# Shaping a minibinder for a bacterial DUF3592 protein

A proline sits in a loop beside the strands that make up most of the binding site on our target, a bacterial DUF3592 domain-containing protein. Facing it is a helical minibinder of 83 residues.

Target sequence: MGILAFLRRKKKTETAEERRSRLLTHGRITDGIIIDIEANDDGEAVAQYSYSVHGAEFESSDILTNEQVADGLRYAPGASVAIRFDQNNHGNSVIV

Starting binder: HNFSHKAIYDYAFKSRSAEKLIEYLNDAGRAGVSKILLRLAVLRTVNHSKSPEVGEKLAAYYEKLDPELAEKVRGVVELIKAA

Structure prediction before any mutation:
Amino acid sequence: MGILAFLRRKKKTETAEERRSRLLTHGRITDGIIIDIEANDDGEAVAQYSYSVHGAEFESSDILTNEQVADGLRYAPGASVAIRFDQNNHGNSVIV
Amino acid sequence: HNFSHKAIYDYAFKSRSAEKLIEYLNDAGRAGVSKILLRLAVLRTVNHSKSPEVGEKLAAYYEKLDPELAEKVRGVVELIKAA
């Protein structure tokens, strides 16, 4: 698959990078709490977190950057984190 | 007693006493608050207390009652010590 075909496919289907950029730009902000940090099969740090939108509770996960992992306690279980969520799908969110 | 999610998270955020938190959360548990919320409240107090002592007391209390929680608490204590 060439780079042009890859880019054309991404235009029709939102990539993980495009989703994250959209949520960081257009998402609504709220506070969440880290539930746990676990490595996935690829060795990436996956944070599980919870947050509330209009009284409803949501749980989600996000892959932490190396910089976030290095800031150990800030993203440890029990930590307060900023969350941006999709106003049209409140369960769709990222850690800021 | 009102054991809403907000009330429990606010109490846990401010708590700096393992013993008082344990009493509060045991009351909440008897009132029917989910184990998931109670576990998150413990982790919230440990993280925000920045106190290895508070965390170590909580880990000791939960060691036999909820070993998975105790292990997560000890992990946070190690991060506090390293900070």

All structures and binding outcomes here are computed, and none has been checked by experiment. Each candidate makes one change to the current lead, initially the starting binder, and is compared with that lead.

## L43R

Q: Binder L43, in helix 3, rests against target P77. Is the binder with L43R predicted to bind more weakly or more strongly?

A: Far more weakly, with no reliable bound arrangement. A long, charged side chain probably suits the nonpolar proline ring poorly. L43 stays.

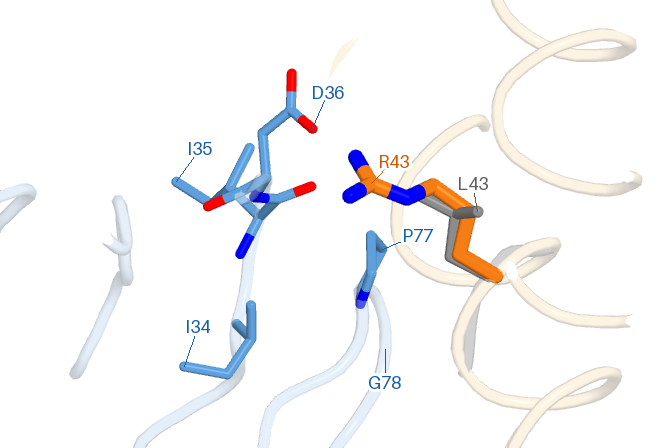
L43R overlaid on the earlier pose, with the old side chain gray, the new one orange and target residues, including I35 and P77, blue. Dashes in these pictures mark polar contacts in a single prediction; only those that persist from model to model count as bonds in the text.

## R44V

Q: Binder R44, in helix 3, touches target I33 and hydrogen-bonds to target S80. Does R44V strengthen predicted binding?

A: Yes, greatly, and this candidate becomes the current lead. V44 keeps the I33 contact and adds target G78. Binder F13 now meets target I33 and S80, and binder N47 leans on target L73, although binder H48 loses its hydrogen bond to S80. A compact, nonpolar valine may let the helices settle closer to the strands.

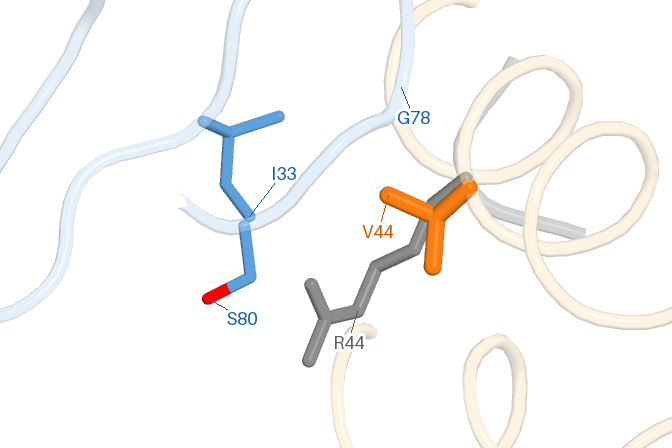
R44V with target I33, G78 and S80.

## L79S

Q: Binder L79, in helix 5, lies against target L73. How would you summarise the predicted consequence of L79S?

A: Sharply reduced binding, and the binder's placement becomes uncertain. Small, polar serine presumably cannot replace the hydrophobic contact between two leucines. L79 is kept.

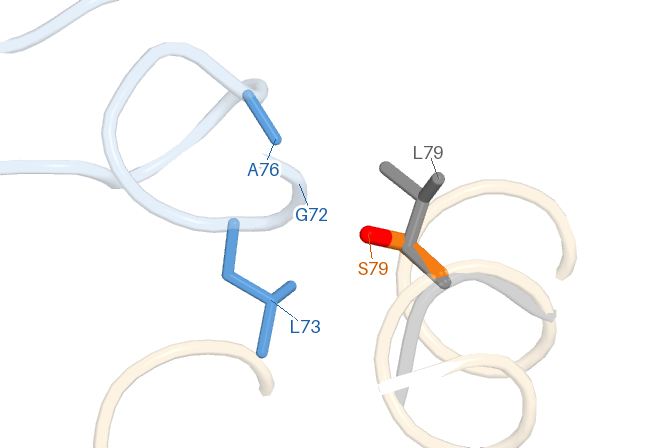
L79S overlaid on the earlier pose, with target G72, L73 and A76.

## K72L

Q: Binder K72, in helix 5, forms a salt bridge with target D36. In your opinion, does K72L push predicted affinity up or down?

A: Down, by a lot, and no dependable complex emerges. Leucine has no charge to pair with the aspartate, which likely accounts for the drop. K72 remains.

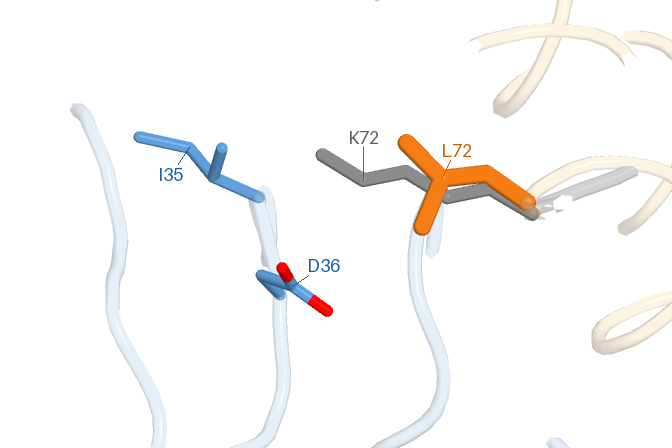
K72L placed on the earlier pose, with target I35 and D36.

## L43F

Q: Say we engineer L43F into the binder, replacing the leucine that touches target P77. Gain, loss, or no real change in modelled binding?

A: Loss, so the current lead stands. F43 still touches P77, and binder K72 gains a salt bridge to target E38. However, binder H5 loses its hydrogen bond and packing with target E57, and binder F13 leaves target S80. The bulkier ring may shift the binder at the expense of helix 1.

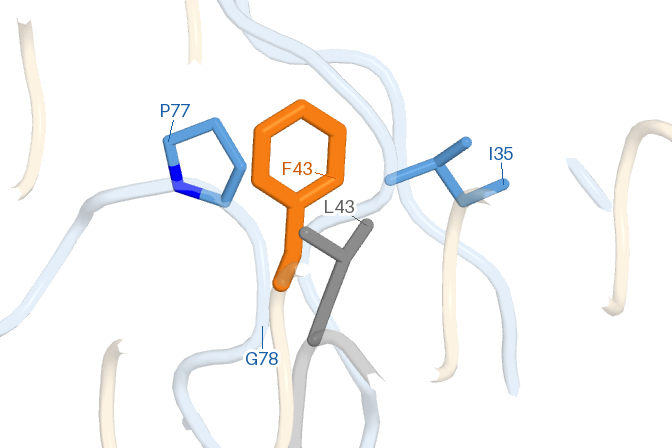
L43F with target I35, P77 and G78.

## N47A

Q: Binder N47, in helix 3, hydrogen-bonds to the backbone of target L73 and P77 and nestles against L73, G78 and A79. Weaker or stronger: predicted binding with N47A?

A: Much weaker, without a trustworthy docked position. Alanine's methyl group cannot make those hydrogen bonds, which suggests that they help anchor the binder. N47 stays.

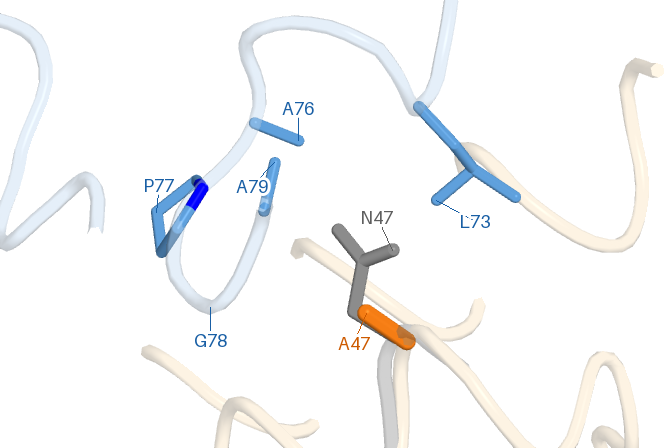
N47A overlaid on the earlier pose, near target L73, P77, G78 and A79.

## V44W

Q: Binder V44 contacts target I33 and G78. Does V44W strengthen computed binding?

A: No, binding is predicted to get far weaker, and the complex cannot be modelled with confidence. Both arginine and tryptophan fare much worse than valine, so space here seems limited. V44 is retained.

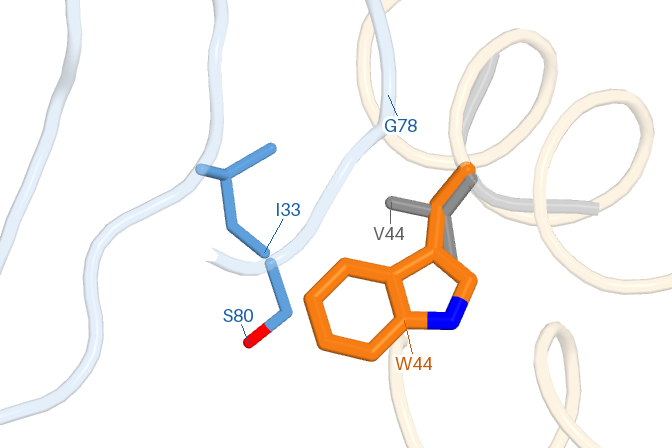
V44W placed on the earlier pose, with target I33, G78 and S80.

## Y9L

Q: Binder Y9, in helix 1, touches target I33 in the current lead. What, in brief, is the predicted consequence of Y9L?

A: Enhanced binding, and Y9L joins R44V in the current lead. L9 also touches I33, so the contacts alone do not explain the gain. A smaller aliphatic side chain may simply fit the isoleucine better.

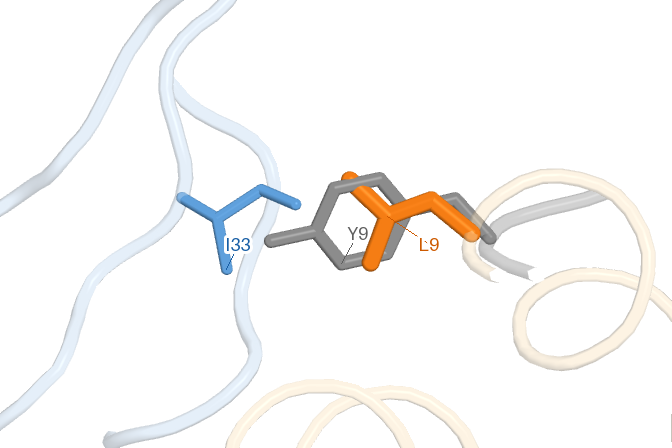
Y9L with target I33.

## N47L

Q: Binder N47 offers its amide to the backbone of target L73 and P77. Would you expect N47L to push computed affinity up or down?

A: Down, steeply, so the change is dropped. L47 touches target A76, G78 and A79, but the backbone hydrogen bonds are gone. Binder A83 also replaces binder I80 against target L73. Leucine is close to asparagine in size, so filling the space is apparently not enough.

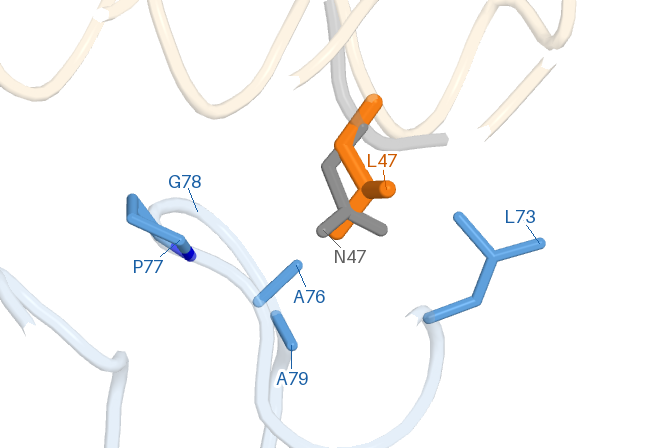
N47L with target L73, A76, P77, G78 and A79.

## N47W

Q: Say we build N47W into the binder, putting tryptophan where asparagine bonds to the backbone of target L73 and P77. Gain, loss, or no real change in predicted binding?

A: A large loss, with no convincing binding mode. The indole ring is probably too big for this spot and unable to reproduce the amide's bonds. The current lead keeps N47.

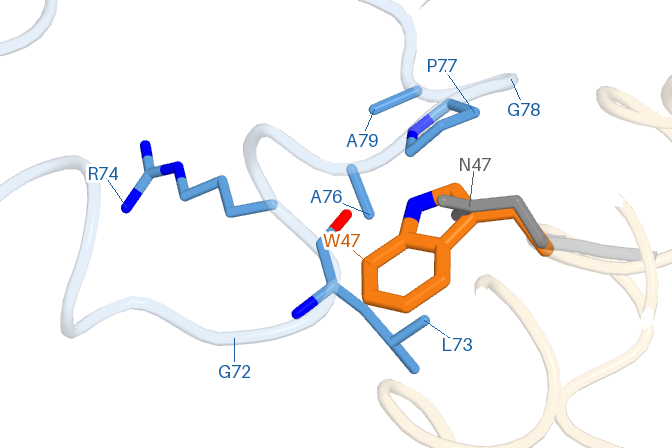
N47W overlaid on the earlier pose, near target L73, A76, P77 and G78.

## R16K

Q: Binder R16 lies in a loop and makes no lasting contact with the target. Weaker or stronger: modelled binding with R16K?

A: Neither, as the prediction is about the same. K16 also has no consistent partner on the target, and a swap that preserves charge plausibly matters little here. The change is not carried forward.

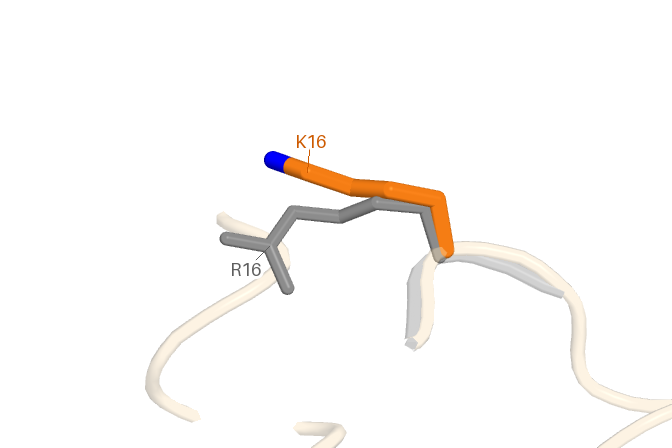
R16K, with no target residue close enough to be drawn.

## L79W

Q: Binder L79 sits against target L73. Does L79W strengthen predicted binding?

A: No, it gets weaker, and L79 stays. W79 reaches target G72 and A76 as well as L73, so lost contacts are not the explanation. Given the serine result, the position seems to prefer a hydrophobic side chain of moderate size.

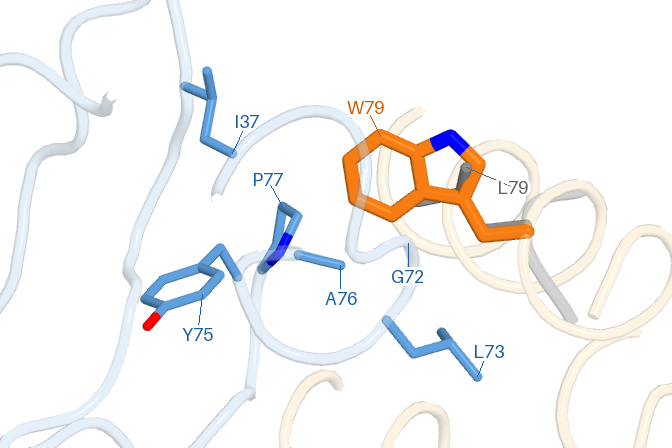
L79W near target G72, L73 and A76.

## V76M

Q: Binder V76, in helix 5, presses on target P77. How would you sum up the computed effect of V76M?

A: Reduced binding, so V76 remains. M76 still meets P77, and the contacts offer no clear cause. Longer, more flexible methionine may sit less snugly against the ring.

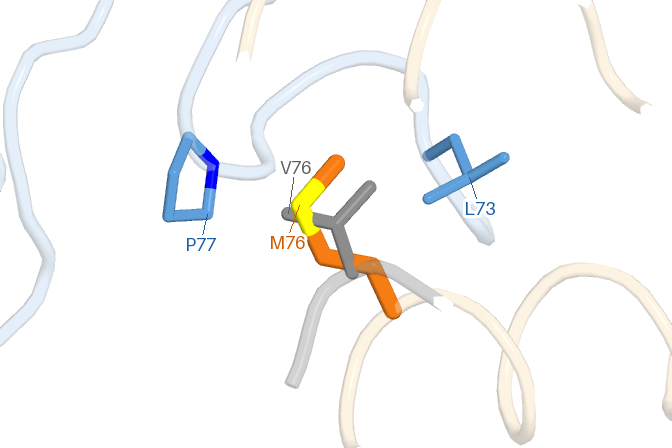
V76M with target L73 and P77.

## L40F

Q: Binder L40, in helix 3, lies across target I33 and I35. What is your view: does L40F move predicted affinity up or down?

A: Far down, leaving the bound position in doubt. Phenylalanine is also hydrophobic, so its larger, rigid ring is the likely problem against these strand residues. L40 is kept.

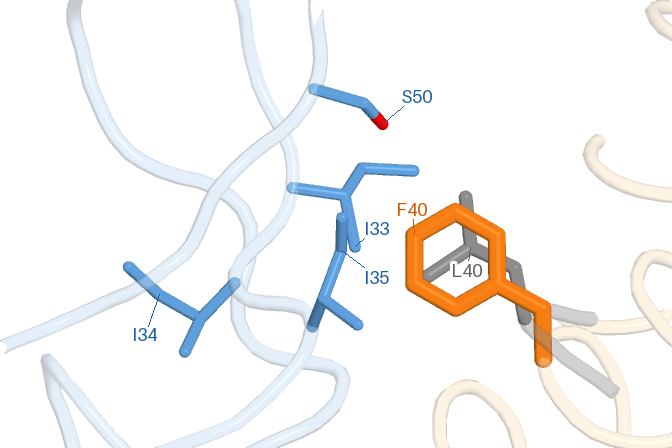
L40F with target I33, I34, I35 and S50.

## K72V

Q: Suppose we put K72V into the binder, replacing the lysine paired with target D36. Gain, loss, or no real change in modelled binding?

A: A heavy loss, and K72 stays. V72 touches target P77, but the salt bridge disappears and binder V44 loses contact with target G78. Together with K72L, this suggests that nonpolar packing cannot stand in for the charge pair.

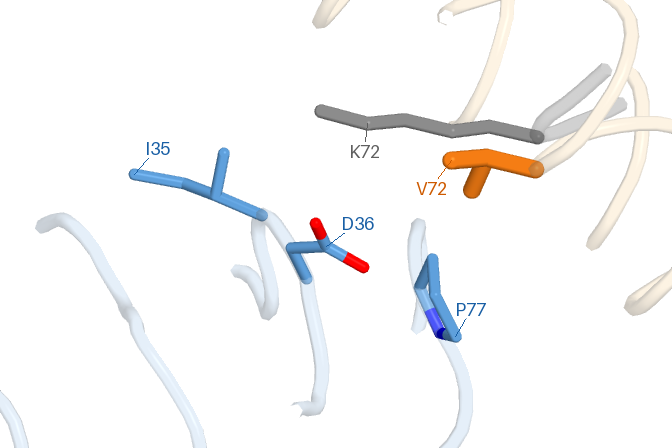
K72V with target I35, D36 and P77.

## N47E

Q: Binder N47 bonds to the target backbone at L73 and P77. Weaker or stronger: predicted binding with N47E?

A: Far weaker, with no well-defined complex, so N47 is retained. Glutamate is longer and, when charged, cannot donate hydrogen bonds to backbone carbonyls. Alanine, leucine, tryptophan and glutamate all lack asparagine's short side-chain amide, which is probably what this spot needs.

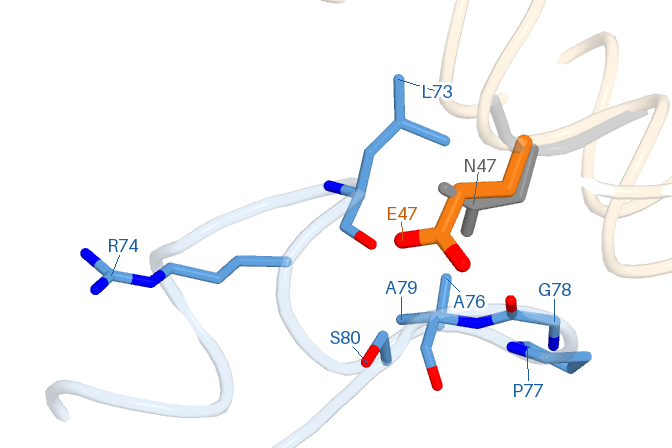
N47E placed on the earlier pose, near target L73, P77, G78 and A79.

## I36K

Q: Binder I36, in helix 3, has no persistent contact with the target. Does I36K strengthen predicted binding?

A: Yes, it does, and the change enters the current lead. Binder K36 forms a salt bridge with target E59. Lysine's reach and positive charge likely turn an idle position into a useful one.

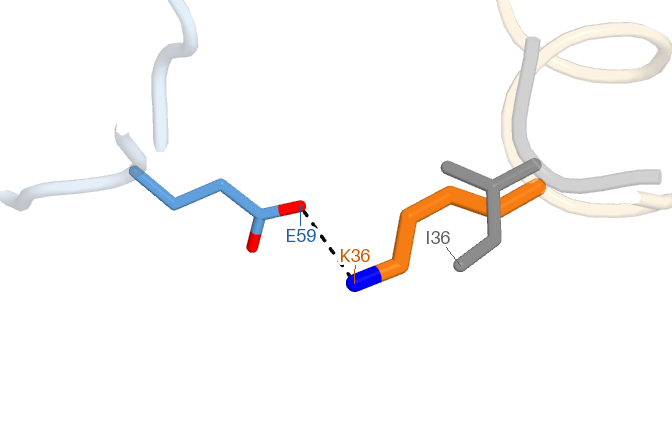
I36K with target E59.

## The resulting design

The best design overall carries Y9L, I36K and R44V. Its interface is modelled with confidence, and it is predicted to bind far better than the starting binder.

Final sequence: HNFSHKAILDYAFKSRSAEKLIEYLNDAGRAGVSKKLLRLAVLVTVNHSKSPEVGEKLAAYYEKLDPELAEKVRGVVELIKAA

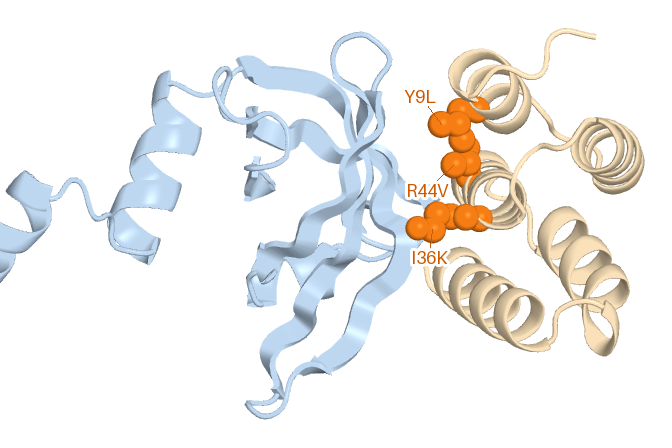
The whole final complex, with the target pale blue, the binder pale orange and the side chains that differ from the start as orange spheres.

## What this target wants from a binder

The predictions favor compact aliphatic side chains over the target's nonpolar surface. Binder L9, L40 and V44 cover target I33, with L40 also reaching I35. Binder L43 and V76 meet target P77, and binder L79 meets target L73. Binder H5, F13, H48, K50 and I80 also make contacts, but no candidate tests them.

They also favor well-matched polar partners: asparagine at binder position 47 for the backbone of target L73 and P77, lysine at binder position 72 for target D36, and lysine at binder position 36 for target E59.

They disfavor extra bulk at binder positions 40, 43, 44, 76 and 79, even when it adds contacts. They likewise argue against arginine at 43, serine at 79, and giving up either the amide of N47 or the charge of K72.